# Shaping a minibinder for PqqD

A glutamate sits just after a proline in a loop of PqqD, beside strands that mix hydrophobic side chains with arginines. This protein, coenzyme PQQ synthesis protein D from Ketogulonicigenium, is the target of a helical, 94-residue minibinder. All structures and binding outcomes here are computed predictions, with no affinity measurements behind them.

Target sequence: MASLTITEDLPLRLHRQVRLRWDKARGLWLLLAPEKILVPDETCVAVLQELDGGPLAGAIDRLAAKYNAPRDVIAADVIDVLQDLANRGYLLSEEPARHG

Starting binder: MEELRKELQKIAAKLIKKLKLSREGAIAAIIMAEEVEDEEAGRLLKKALKKARNDKKGVERLAFNFVYAKDFYKEKEEALKAIKEKALEVLAAQ

Computed backbone of the complex, before any changes:
Amino acid sequence: MASLTITEDLPLRLHRQVRLRWDKARGLWLLLAPEKILVPDETCVAVLQELDGGPLAGAIDRLAAKYNAPRDVIAADVIDVLQDLANRGYLLSEEPARHG
Amino acid sequence: MEELRKELQKIAAKLIKKLKLSREGAIAAIIMAEEVEDEEAGRLLKKALKKARNDKKGVERLAFNFVYAKDFYKEKEEALKAIKEKALEVLAAQ
Repeated sequence: MASLTITEDLPLRLHRQVRLRWDKARGLWLLLAPEKILVPDETCVAVLQELDGGPLAGAIDRLAAKYNAPRDVIAADVIDVLQDLANRGYLLSEEPARHG
Repeated sequence: MEELRKELQKIAAKLIKKLKLSREGAIAAIIMAEEVEDEEAGRLLKKALKKARNDKKGVERLAFNFVYAKDFYKEKEEALKAIKEKALEVLAAQ
């Protein structure tokens, strides 16, 4: 599979080779992978920091509550951000039902 | 080591402008020049940057690898090995 399709029931976390690093000297976050780097904005970082390997729906619920924002707006934005990152190989999902 | 880092900073600044490095590439190149602490690694990086002086992707991959390796590996020796290996790959490229 070249990439994941991001849905709310999908368990998600950062790929094991990916790191989120704060760069104090420049005051920005770096999303590190072998031979590639992204500079995510604060919204993207907030989303990534909520990924715990459980279903994405839980992360969306927590973000909507944290920002006191409409859930459907949060969900759309989160899915868009994560779909882009998934296409670039930054995310990992486990297949929960098949492992028993 | 301070003089070598200053040389690397000058080379990075020139390559950022000359090759129009991406934002990420420029950040990584500056971090590489600021954070190298090993003389051998620094000399290899200097040679590799000069070899790749017309190769935007080569310069960016070298810098991305430096930042990643320094953060990823718990052991300093493993990080240095990965950094030196990438520099040697660039030097061996045709």

The binder meets the target mainly through helices 2 and 4. Each mutant makes one replacement in the working design, the best so far, and is compared with it.

## 1. Glu24→Met

What does Glu24→Met, in helix 2, do to binding?

Prediction: It severely impairs binding. The binder's Glu24 lies against the target's Ile37 and Leu38, but with methionine the complex has no reliable modelled arrangement. Despite those hydrophobic neighbours, the position may need a polar group, though no contacts are available to confirm this. Glu24 stays.

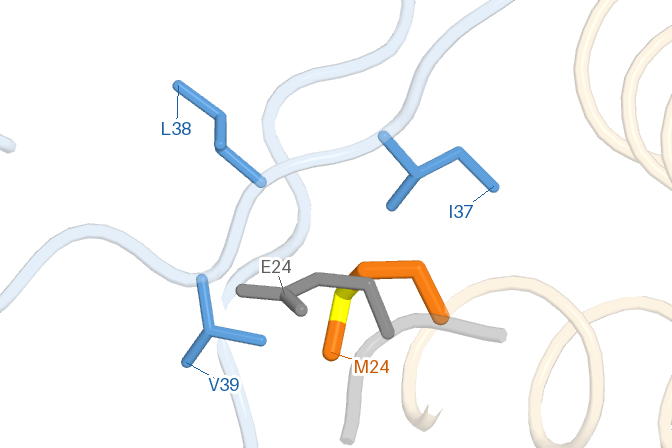
Glu24→Met near the target's Ile37, Leu38 and Val39, with the old side chain gray, the new one orange and target residues blue. Dashes in these pictures mark polar contacts in a single prediction; a bond that most other predictions lack is treated as absent in the text.

## 2. Lys86→Asn

Is Lys86→Asn, in helix 5, deleterious to binding?

Prediction: No, it is about neutral. Asparagine gives up lysine's salt bridge to the target's loop glutamate, Glu35, and the binder's Tyr68 stops packing against target Gln17. The binder's Arg61 now pairs with that glutamate, which may compensate. The working design keeps Lys86.

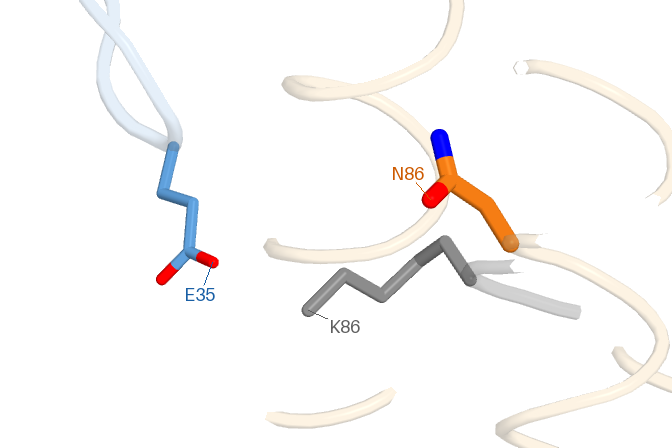
Lys86→Asn, shown with the target's Glu35.

## 3. Glu24→Asp

Does Glu24→Asp raise binding?

Prediction: It doesn't; binding is essentially flat. Aspartate still touches the target's Ile37 and Leu38 and adds a hydrogen bond to its Val39 backbone. Elsewhere, the binder's Glu35 switches from target Arg21 to Arg26, while binder Asp71 takes up Arg21. Given the methionine result, keeping a carboxylate seems to matter more than its reach. The replacement is not adopted.

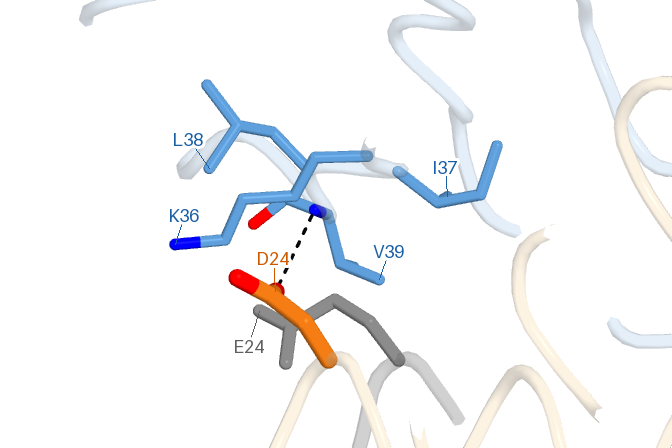
Glu24→Asp alongside target residues Lys36 to Val39.

## 4. Ile27→Val

If Ile27→Val, in helix 2, were the only difference from the working design, would binding remain the same?

Prediction: Yes, roughly. Isoleucine rests on the target's Arg26, whereas the smaller valine rests on its Leu28. The binder's Glu24 gains a hydrogen bond to the target's Val39 backbone, but binder Glu35 approaches the like-charged target Asp23. These shifts may cancel, and Ile27 remains.

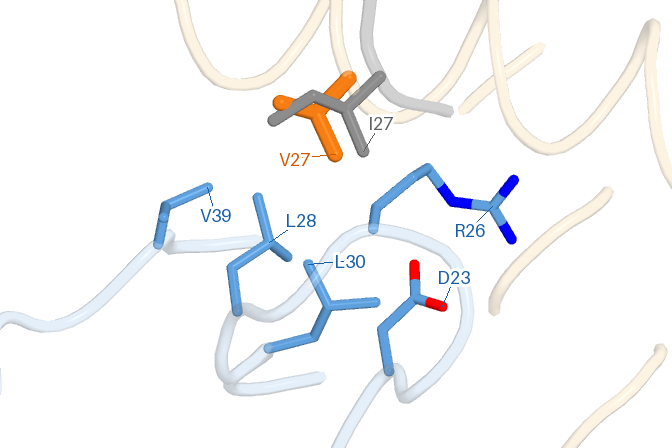
Ile27→Val with the target's Asp23, Arg26, Leu28, Leu30 and Val39.

## 5. Asp71→Glu

Consider Asp71→Glu, in helix 4. Does it raise, lower or preserve binding?

Prediction: It raises it. Aspartate packs only against the target's Leu32, while glutamate also reaches Arg19 and Arg21 on the neighbouring strand. The charge is unchanged and the new contacts are packing contacts, so the extra methylene probably helps by covering more surface. Glu71 enters the working design.

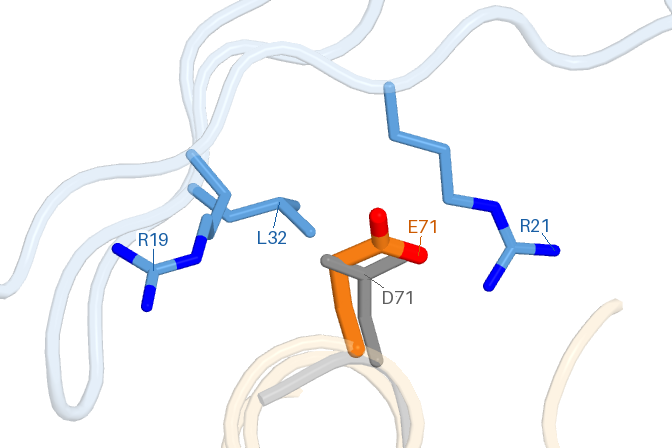
Asp71→Glu with the target's Arg19, Arg21 and Leu32.

## 6. Arg61→Phe

How does Arg61→Phe, in helix 4, affect binding?

Prediction: It leaves binding about unchanged. In the current working design, Arg61 forms a salt bridge with the target's Glu35. Phenylalanine merely leans on that residue, and the bridge from binder Lys86 disappears too. Ion pairs here apparently contribute little, perhaps because water competes for the charges. Arg61 is retained.

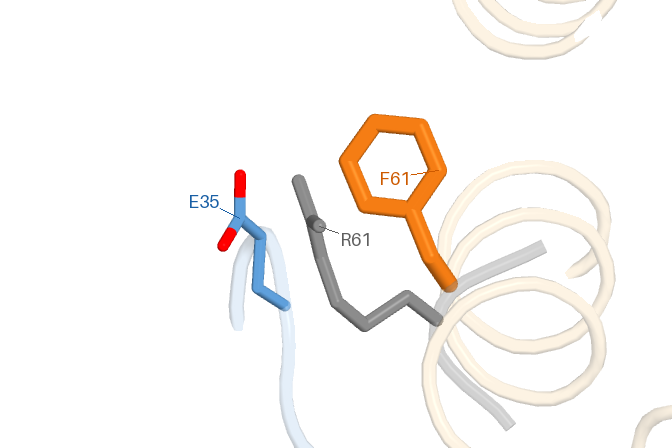
Arg61→Phe beside the target's Glu35.

## 7. Tyr68→Trp

Is Tyr68→Trp, in helix 4, harmful to binding?

Prediction: No; it is advantageous. Both residues hydrogen-bond to the target's Gln17 backbone and pack against its Leu32, Ala33 and Pro34, though tryptophan gives up tyrosine's packing on Gln17. The broader indole may cover this nonpolar patch better while still supplying a donor.

Nearby, binder Asn65 gains a hydrogen bond to the target's Pro34 backbone, and binder Arg61 and Val67 settle against target Glu35 and Arg21, respectively. Trp68 is carried forward.

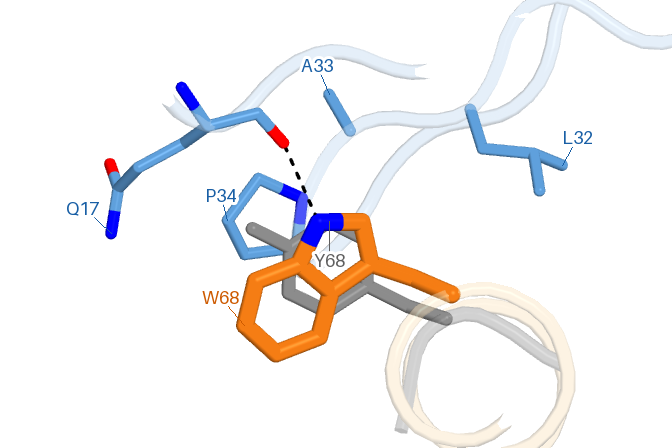
Tyr68→Trp with the target's Gln17, Leu32, Ala33 and Pro34.

## 8. Phe64→Ala

Does Phe64→Ala, in helix 4, strengthen binding?

Prediction: It does. Alanine touches the same target residues as phenylalanine: Glu35, Lys36 and Ile37. The binder's Ala28 now reaches Ile37, while its Val67 loses touch with Ile37 and Arg21. A plausible reading is that the ring crowds this stretch of the target and a methyl group lets the helices sit more comfortably. Ala64 joins Glu71 and Trp68 in the working design.

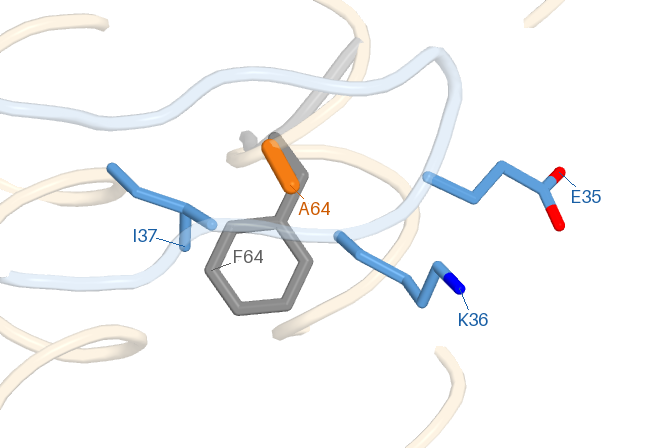
Phe64→Ala facing the target's Glu35, Lys36 and Ile37.

## 9. Arg61→Lys

With Arg61→Lys as the only change, would binding stay the same?

Prediction: Yes, it would stay about the same. The binder's Arg61 now packs against the target's Glu35, and lysine does likewise. Since phenylalanine is also tolerated, this position seems undemanding about chemistry. The working design is unchanged.

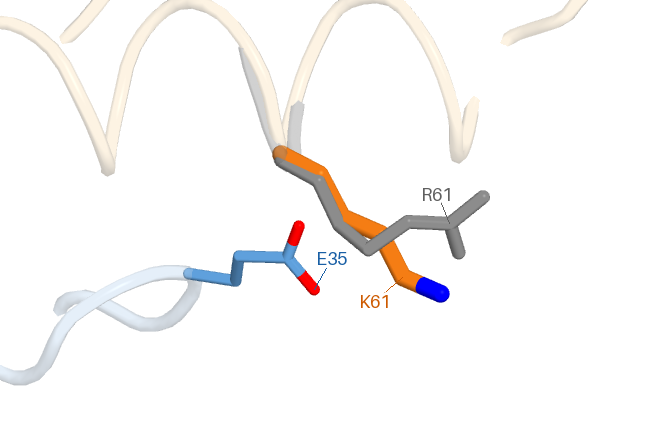
Arg61→Lys next to the target's Glu35.

## 10. Val67→Ile

Take Val67→Ile, in helix 4. Does it raise, lower or preserve binding?

Prediction: It roughly preserves it. Isoleucine keeps valine's contact with the target's Leu32 and extends to its Arg21, while binder Ile27 comes away from target Arg26. There seems to be room for another carbon, but no net reward. Val67 stays.

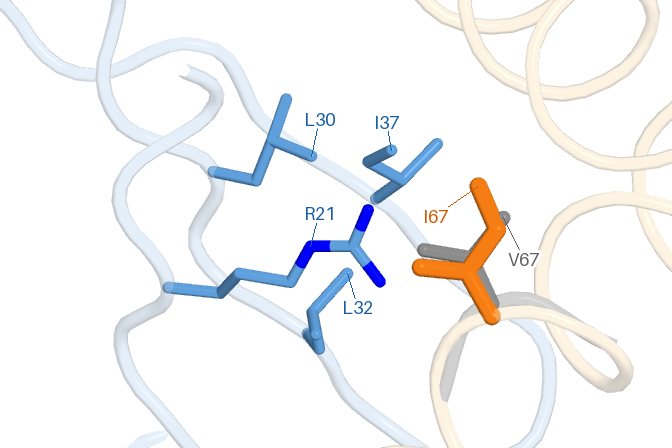
Val67→Ile with the target's Arg21, Leu30, Leu32 and Ile37.

## 11. Lys86→Arg

What does Lys86→Arg do to binding?

Prediction: It leaves binding much as it is. Arginine maintains the salt bridge to the target's Glu35 and adds packing against it. Neither removing this bridge nor enlarging the contact matters much, suggesting a minor role for binder position 86. Lysine remains.

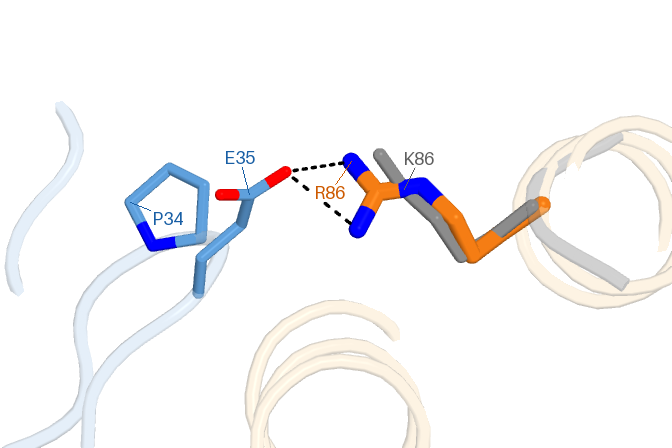
Lys86→Arg near the target's Pro34 and Glu35.

## 12. Ile27→Leu

Is Ile27→Leu deleterious to binding?

Prediction: No, it is close to neutral. Leucine lies against the target's Arg26 just as isoleucine does. With valine also accepted, the size and branching of these aliphatic side chains appear to matter little here. Ile27 is kept.

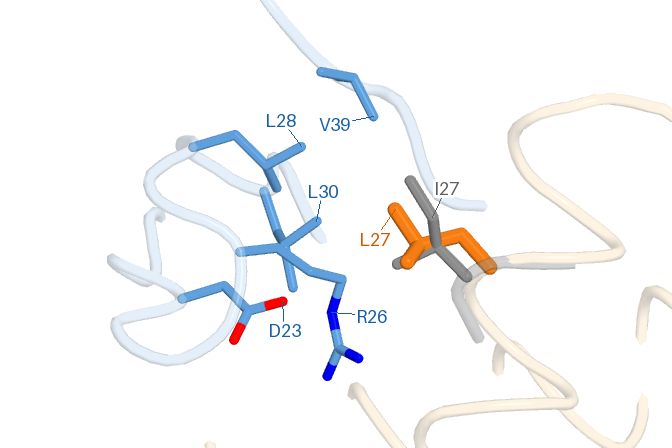
Ile27→Leu with the target's Asp23, Arg26, Leu28, Leu30 and Val39.

## 13. Glu24→Asp

Does Glu24→Asp raise binding now that the working design carries Ala64, Trp68 and Glu71?

Prediction: It doesn't; binding is again about flat. Both acids touch the target's Ile37, Leu38 and Val39. Aspartate once more hydrogen-bonds to the Val39 backbone, while binder Ile27 loses target Arg26. An added hydrogen bond need not improve the whole interface, and Glu24 stays.

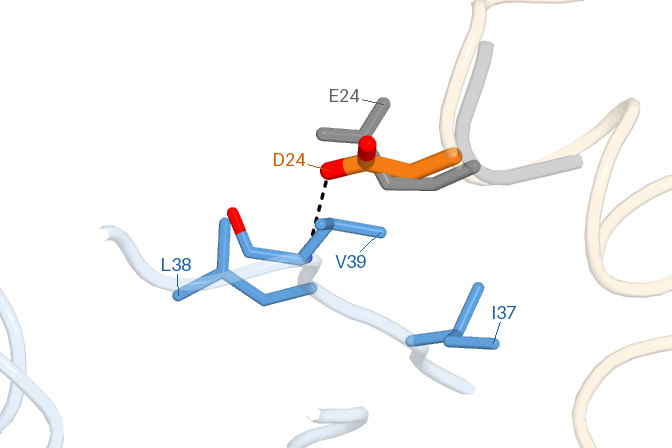
Glu24→Asp beside the target's Ile37, Leu38 and Val39.

## 14. Ala64→Trp

If Ala64→Trp were the only difference, would binding remain the same?

Prediction: No, it would decrease sharply. Tryptophan still touches the target's Glu35, Lys36 and Ile37, but the binder's Ala28, Ile31 and Arg61 lose their contacts with target Ile37, Arg26 and Glu35, respectively. The indole probably wedges the partners apart, consistent with alanine also outperforming phenylalanine. Ala64 is retained.

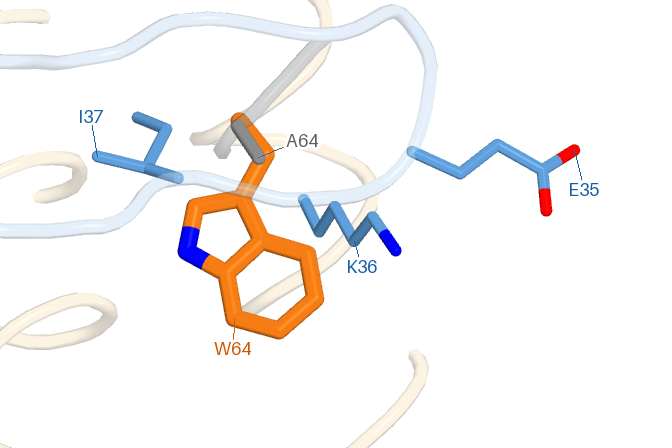
Ala64→Trp facing the target's Glu35, Lys36 and Ile37.

## 15. Ile30→Gln

Consider Ile30→Gln, in helix 2. Does it raise, lower or preserve binding?

Prediction: It preserves it, more or less. Isoleucine only grazes the target's Arg26, whereas glutamine hydrogen-bonds to it. Meanwhile, binder Ile31 stops packing against that arginine, so one interaction may simply substitute for another. The replacement is not carried forward.

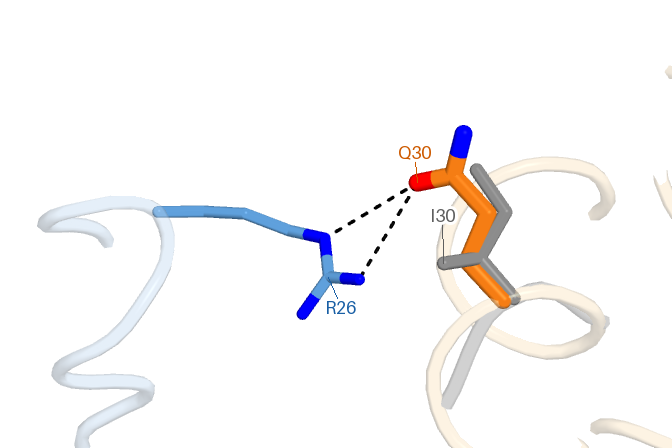
Ile30→Gln near the target's Arg26.

## 16. Glu71→Gln

How does Glu71→Gln affect binding?

Prediction: It leaves binding about unchanged. Glutamine keeps glutamate's packing against the target's Arg19, Arg21 and Leu32, although binder Glu89 comes near the like-charged target Glu35. Losing the charge at position 71 costs little, supporting the idea that length explains the gain over aspartate. Glu71 stays.

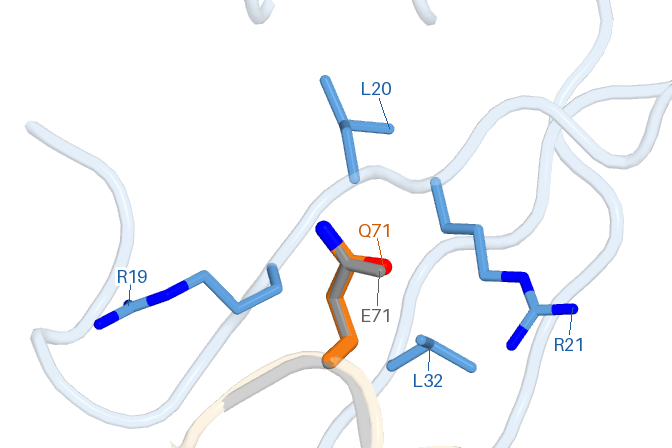
Glu71→Gln with the target's Arg19, Leu20, Arg21 and Leu32.

## What does this target want from a binder?

The best design combines Asp71→Glu, Tyr68→Trp and Phe64→Ala. Its interface is modelled with confidence, and it is predicted to bind far better than the starting design.

Final binder: MEELRKELQKIAAKLIKKLKLSREGAIAAIIMAEEVEDEEAGRLLKKALKKARNDKKGVERLAANFVWAKEFYKEKEEALKAIKEKALEVLAAQ

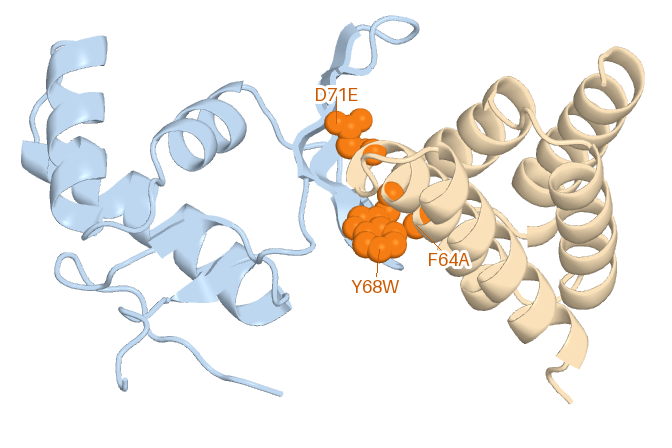
The final complex, with the target pale blue, the binder pale orange and the side chains that differ from the start as orange spheres.

The predictions favor a binder whose helix 4 matches the shape of the target's strands and loop. Position 64 does best small, facing target Glu35, Lys36 and Ile37. Position 68 favors tryptophan, spread over target Leu32, Ala33 and Pro34 and bonded to the Gln17 backbone. Position 71 favors the reach of glutamate or glutamine, spanning target Arg19, Arg21 and Leu32.

On helix 2, the predictions favor keeping an acid at position 24, beside target Ile37 to Val39. The binder's Glu34 and Glu35 form salt bridges with target Arg26 and Arg21, but their importance is untested. Binder positions 27, 30, 61, 67 and 86 accept the alternatives tried, and changing the ion pairs around the target's loop glutamate makes little predicted difference.

The choices to avoid, on these predictions, are methionine at binder position 24, a bulky aromatic ring at 64 and the short aspartate at 71.